Target, a bacterial DUF1499 domain-containing protein: MVSEAPGKLTPCPDTPNCVSSLAGDKNHFIEPISYEGEKAVAQHELLGVLNSFNRVRIVEIEEDYIHAEFVSFIFRFVDDVEFYFDNAKKLIQVRSASRTGYSDLGVNRRRIEEIRKQFDQKEQPS

Starting binder, a nanobody: QVQLQESGGGLVQAGGSLRLSCAASGSILSLNINGWYRQAPGKEREFVAAIVPGGSTYYADSVKGRFTISRDNAKNTVYLQMNSLKPEDTAVYYCAVVDQSSGGAAYWGQGTQVTVSS

The site centres on a target helix carrying Ala40, Val41, His44, Leu47, Gly48 and Asn51, beside a strand carrying Ile58 to Ile61. The binder meets it with its framework and all three binding loops (CDR1 to CDR3), numbered sequentially along the chain. All structures and effects here come from computation, not experiment.

Each step alters the binder and is compared with the baseline, the best design so far. Substitutions carry forward only where stated.

## Step 1: binder Gly104

Would Gly104 to Asp tighten or loosen the grip on the target?

Prediction: Loosen it greatly. The backbone of this CDR3 glycine hydrogen-bonds to target Lys122, but the variant has no reliable pose. Aspartate may restrict the loop or repel nearby target Glu45.

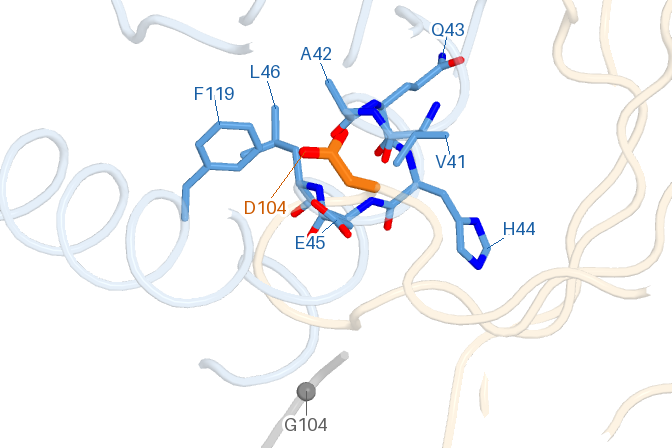
Gly104 to Asp on the earlier pose near target His44 and Glu45, with the old side chain gray, the new one orange and target residues blue. In every panel, a dashed line is a polar contact in that particular model; only those that persist from model to model count as bonds in the text.

## Step 2: binder Gln100

What would you expect Gln100 to Glu to do to binding strength?

Prediction: Probably weaken it sharply. This CDR3 glutamine only grazes target Asn51, yet glutamate leaves the pose uncertain. The two have similar shapes, so the added negative charge is the likely cause.

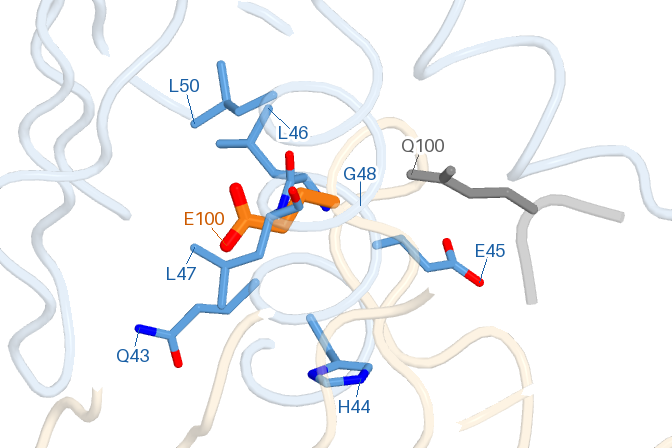
Gln100 to Glu on the earlier pose, with target His44, Glu45 and Leu47.

## Step 3: binder Gly104

Could Gly104 to Trp weaken the interaction?

Prediction: Yes, it likely does. Tryptophan trades the hydrogen bond to target Lys122 for packing on target Gly48, Val49 and Ser52. Elsewhere, binder Tyr37 bonds to target Gln43 and binder Ala106 meets target His44, while binder Arg45 leaves target Ala40. The new contacts apparently do not repay the loss of glycine.

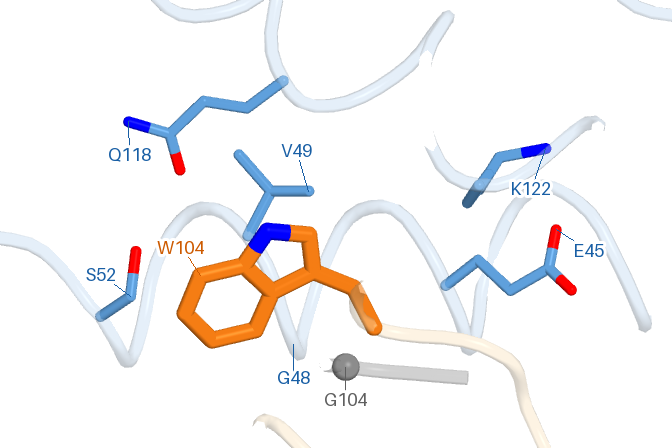
Gly104 to Trp, with target Gly48, Val49, Ser52 and Lys122.

## Step 4: binder Gly35 and Tyr58

Is Gly35 to Asn with Tyr58 to Phe predicted to improve on the baseline?

Prediction: No, it is a large setback, with no dependable pose. Gly35 in CDR1 has no lasting target contact. Tyr58 in CDR2 rests on target Val59 and Ile61 and hydrogen-bonds to the backbone of target Ile58. Losing its hydroxyl may matter, but so may crowding at position 35.

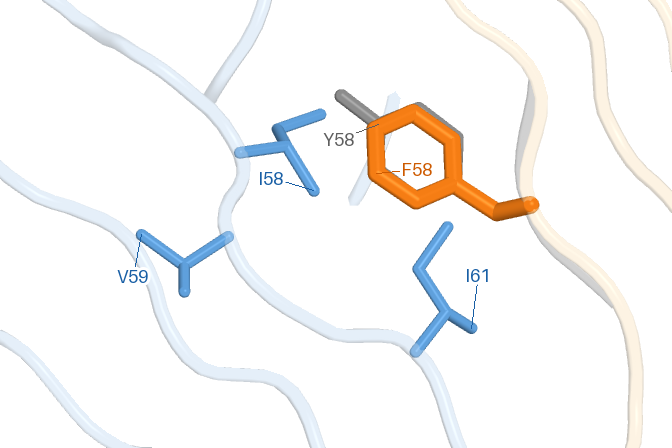
Tyr58 to Phe on the earlier pose, with target Ile58, Val59 and Ile61.

## Step 5: binder Ala50 and Ala106

Would Ala50 to Leu with Ala106 to Tyr tighten or loosen the grip?

Prediction: Loosen it greatly. Both alanines barely reach the target. Leu50 in CDR2 now packs against target Ile61, while Tyr106 in CDR3 lies on target His44 and Glu45 and hydrogen-bonds to the latter. These apparent gains do not explain the result.

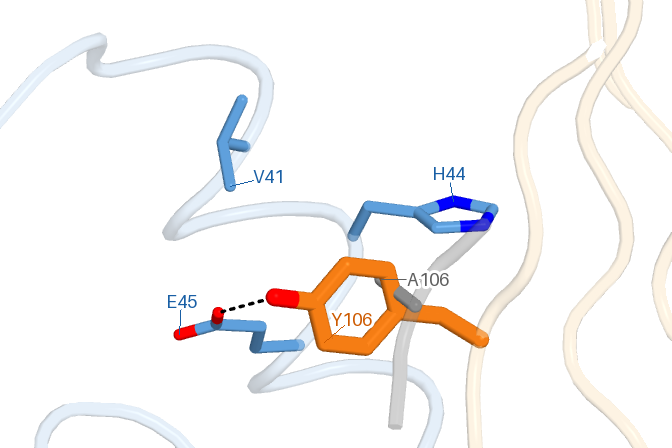
Ala106 to Tyr, with target Val41, His44 and Glu45.

## Step 6: binder Pro53

What would you expect Pro53 to Gly to do to binding strength?

Prediction: Probably strengthen it. Both residues merely brush target Asn51, so contacts offer no explanation. Glycine may let CDR2 settle in a way that rigid proline prevents. Gly53 joins the baseline.

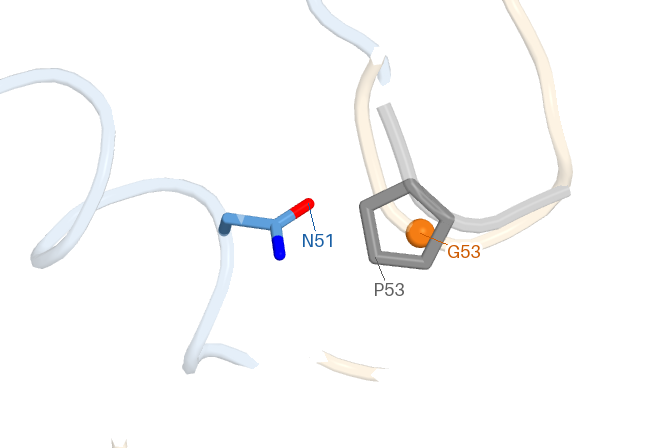
Pro53 to Gly, with target Asn51.

## Step 7: binder Asn32 and Ile33

Could Asn32 to Thr with Ile33 to Asp weaken the interaction?

Prediction: Yes, severely, and no convincing pose remains. In CDR1, Asn32 skims target Asn51 and Ile33 packs on target Leu47. A charge against that leucine is a plausible cause, though neither substitution is tested alone.

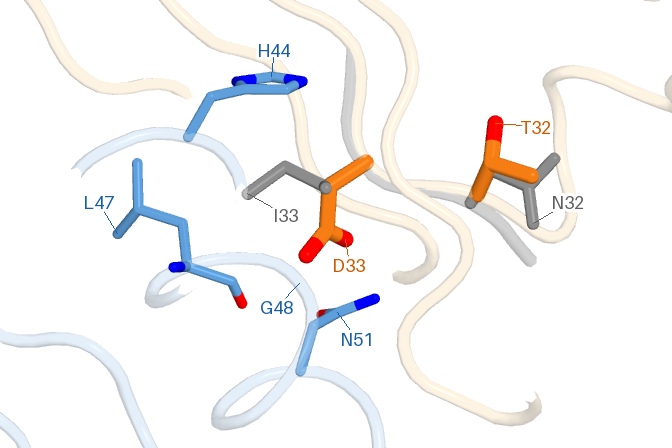
Asn32 to Thr and Ile33 to Asp on the earlier pose, with target Leu47 and Asn51.

## Step 8: binder Val98

Is Val98 to Asn predicted to improve on the baseline?

Prediction: Yes, an improvement. This CDR3 valine packs on target His44 and Gly48. Asparagine keeps the Gly48 contact and hydrogen-bonds to His44, while the backbone of binder Gly103 gains a bond to target Lys122. A compact polar group seems to suit the histidine's surroundings. Asn98 is carried forward.

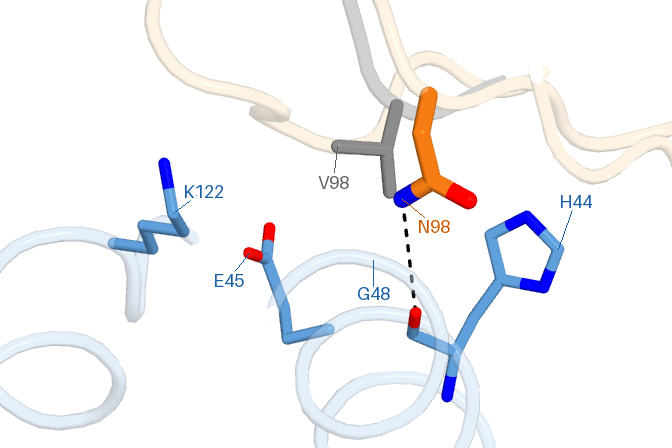
Val98 to Asn, with target His44, Gly48 and Lys122.

## Step 9: binder Ala96

Would Ala96 to Tyr tighten or loosen the grip?

Prediction: Loosen it considerably. Both residues touch target His44 from the base of CDR3. With tyrosine, however, binder Arg45 and Trp108 lose target Ala40, and binder Ala106 loses target Glu45. The ring probably props the surfaces apart.

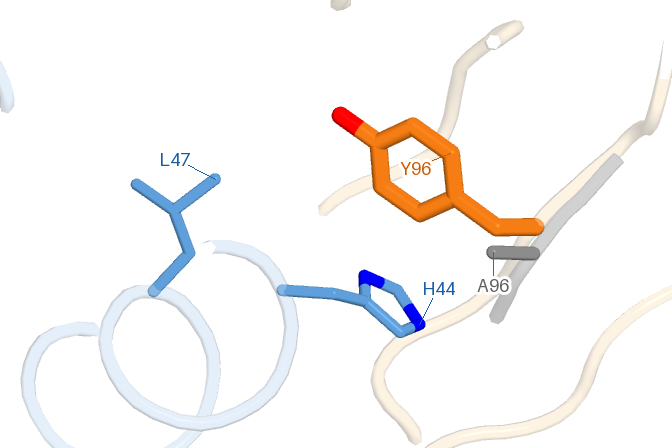
Ala96 to Tyr, with target His44 and Leu47.

## Step 10: binder Val52 and Ala106

What would you expect Val52 to Phe with Ala106 to Lys to do to binding strength?

Prediction: Probably weaken it sharply. Val52 in CDR2 grazes target Ile58, while Ala106 rests on target Glu45 and bonds to it through the backbone. Although lysine could pair with that glutamate, no reliable pose emerges. Either larger side chain may be hard to fit.

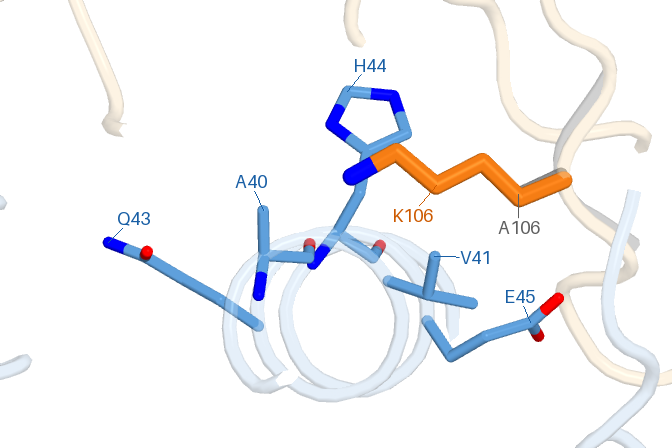
Ala106 to Lys on the earlier pose, with target Val41, His44 and Glu45.

## Step 11: binder Tyr58 and Asn98

Could Tyr58 to His with Asn98 to Ser weaken the interaction?

Prediction: Unlikely; it should stay similar. His58 gives up target Ile58, hydrogen bond included, but keeps target Ile61 and adds Glu60. Ser98 leaves target Gly48 and bonds to target His44 through the backbone, and binder Phe47 gains target Glu62. Gains and losses may cancel, and the baseline stands.

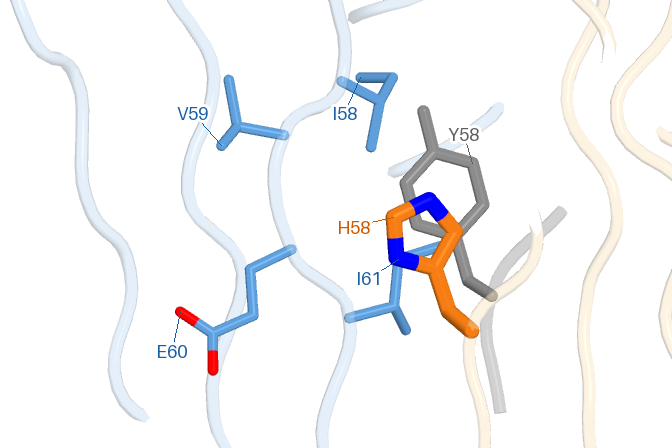
Tyr58 to His, with target Ile58, Glu60 and Ile61.

## Step 12: binder Ile33 and Ala105

Is Ile33 to Tyr with Ala105 to His predicted to improve on the baseline?

Prediction: No, a setback. Ile33 spans target His44, Leu47 and Asn51, whereas tyrosine keeps only the first two. Position 105 in CDR3 swaps a faint touch on target Glu45 for one on Lys122. The ring at 33 may fit less well, but the effects cannot be separated.

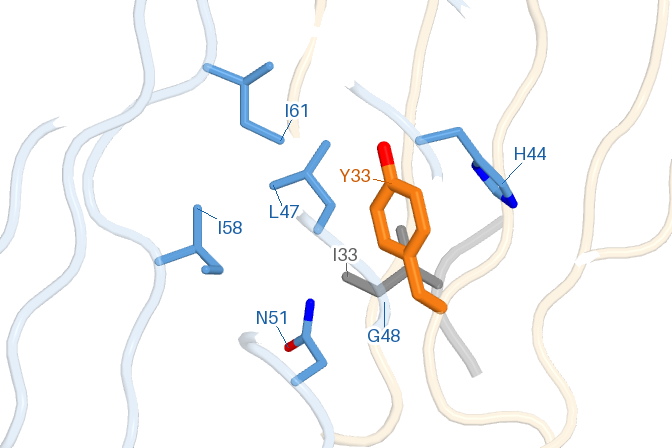
Ile33 to Tyr, with target His44, Leu47 and Asn51.

## Step 13: binder Ile33 and Gly104

Would Ile33 to Thr with Gly104 to Tyr tighten or loosen the grip?

Prediction: Loosen it greatly, leaving the pose in doubt. Threonine offers less nonpolar surface for target His44, Leu47 and Asn51. Tyrosine adds bulk where glycine just brushes target Glu45 and Lys122. Either could be responsible.

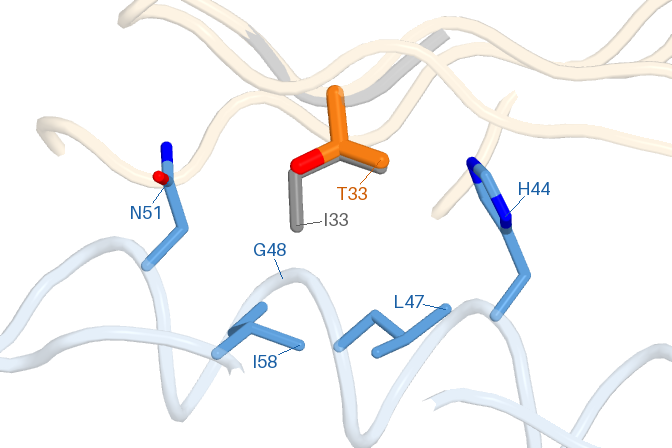
Ile33 to Thr on the earlier pose, with target His44, Leu47 and Asn51.

## Step 14: binder Val52 and Gly103

What would you expect Val52 to Thr with Gly103 to Pro to do to binding strength?

Prediction: Probably strengthen it. Position 52 moves its light contact from target Ile58 to Asn51. Pro103 trades the backbone bond to target Lys122 for packing on target Ser52. Binder Ser102 gains a hydrogen bond to the backbone of target Gln121, while binder Ala106 stops packing on target Glu45. Proline may steady CDR3, but the credit belongs to the pair, and both enter the baseline.

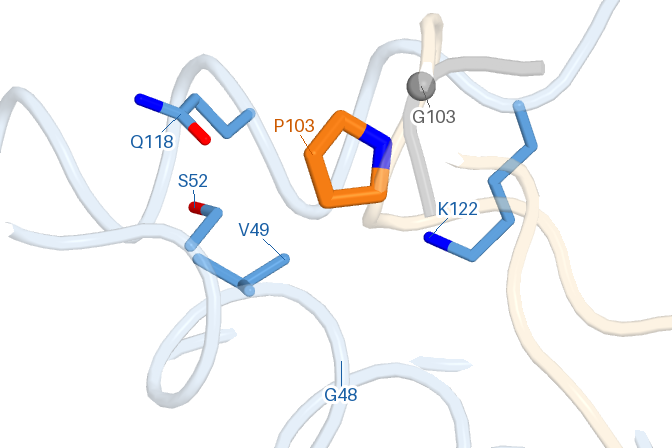
Gly103 to Pro, with target Ser52 and Lys122.

## Step 15: binder Ile33

Could Ile33 to Asn weaken the interaction?

Prediction: Yes, severely. Isoleucine packs on target Leu47 and Asn51, with a backbone bond to target His44. With asparagine the binder shifts, and position 33 only skims target Leu105 and Arg110. Binder Tyr58 and Ser102 lose their hydrogen bonds, and binder Trp108 leaves target Ala40. This suggests that nonpolar packing here anchors the pose.

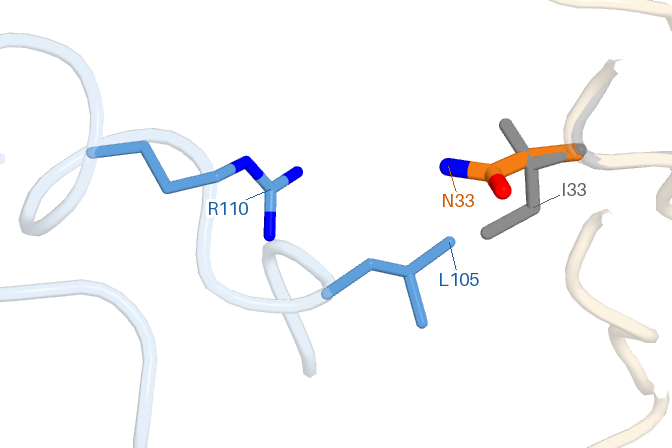
Ile33 to Asn, with the old binder laid onto the new pose near target Leu105 and Arg110.

## Step 16: binder Ala96

Is Ala96 to Lys predicted to improve on the baseline?

Prediction: No, it is far worse. Alanine sits against target His44, and lysine yields no credible pose. As with tyrosine, there is probably too little room, and burying a charge may add to the cost.

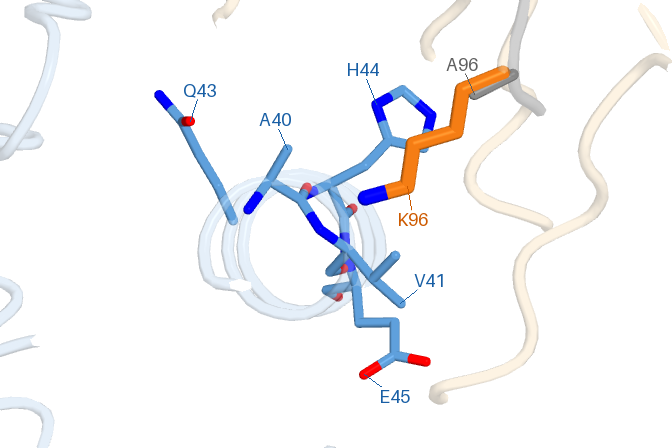
Ala96 to Lys on the earlier pose, with target Ala40, Val41 and His44.

## Step 17: binder Asn98

Would Asn98 to Gln tighten or loosen the grip?

Prediction: Loosen it greatly. Asparagine packs on target Gly48, while glutamine finds no lasting contact and the binder moves. Binder Ile33 and Ser102 lose their hydrogen bonds, and binder Pro103 leaves target Ser52. The amide is unchanged, so the extra length is the likely problem.

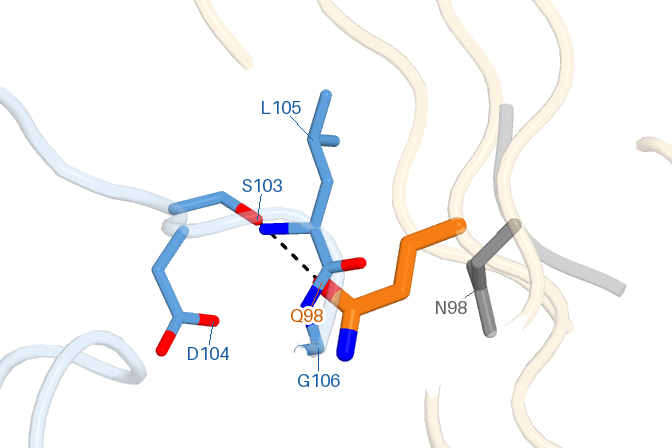
Asn98 to Gln, with the old binder laid onto the new pose near target Asp104 and Leu105.

## Step 18: binder Ile33

What would you expect Ile33 to His to do to binding strength?

Prediction: Probably weaken it sharply. Histidine touches target His44 and Leu47 but lacks isoleucine's Asn51 contact and backbone bond. The pose shifts, and binder Ser102 loses its bond to target Gln121. A flat, polar ring seems a poor stand-in for a branched hydrocarbon.

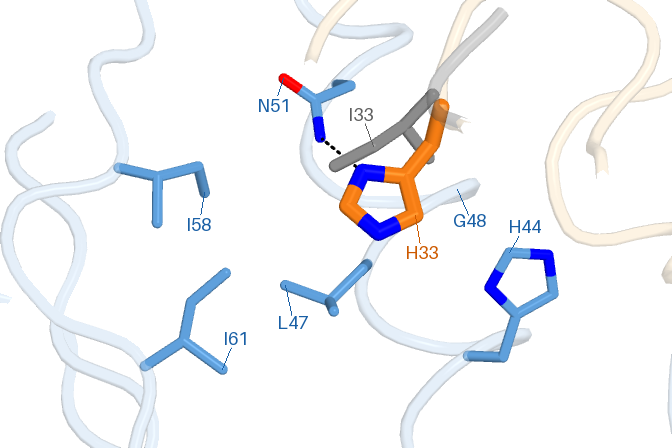
Ile33 to His, with target His44, Leu47 and Asn51.

## The resulting design

The best design carries Val52 to Thr, Pro53 to Gly, Val98 to Asn and Gly103 to Pro. It is predicted to be far better than the start, with a confidently modelled interface.

Its sequence: QVQLQESGGGLVQAGGSLRLSCAASGSILSLNINGWYRQAPGKEREFVAAITGGGSTYYADSVKGRFTISRDNAKNTVYLQMNSLKPEDTAVYYCAVNDQSSPGAAYWGQGTQVTVSS

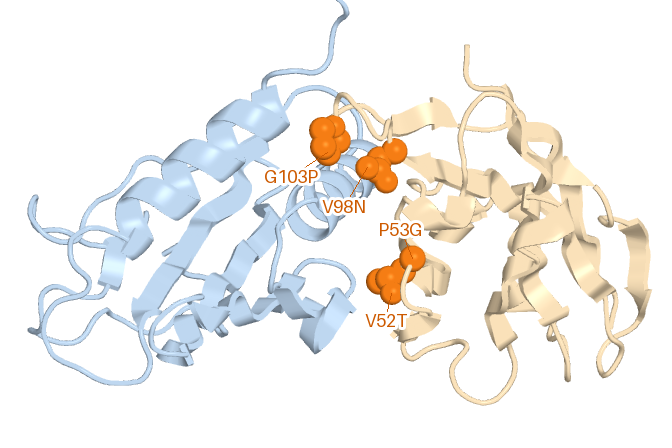
The final complex, with the target pale blue, the binder pale orange and side chains that differ from the start as orange spheres.

## What this target wants

The predictions favor a close fit around target His44, made by binder Ile33, Tyr37, Ala96 and Trp108. Position 33 does best as branched, nonpolar isoleucine against target Leu47, and position 96 as small alanine. Position 98 favors a short side chain beside target Gly48, with asparagine ahead of valine and glutamine.

On the target strand, binder Phe47 and Tyr58 supply aromatic packing on Ile61, though histidine at 58 is tolerated alongside Ser98. Binder Arg45 forms a salt bridge with target Glu38, and binder Glu44 hydrogen-bonds to target Asn87; neither is varied here. In the binder's loops, the predictions favor Gly53, Gly104 and the pairing of Thr52 with Pro103.

They disfavor polar replacements at binder position 33, bulk at 96 or 104, extra length at 98 and negative charge at 100 or 104. Added contacts alone do not make a design better against this target.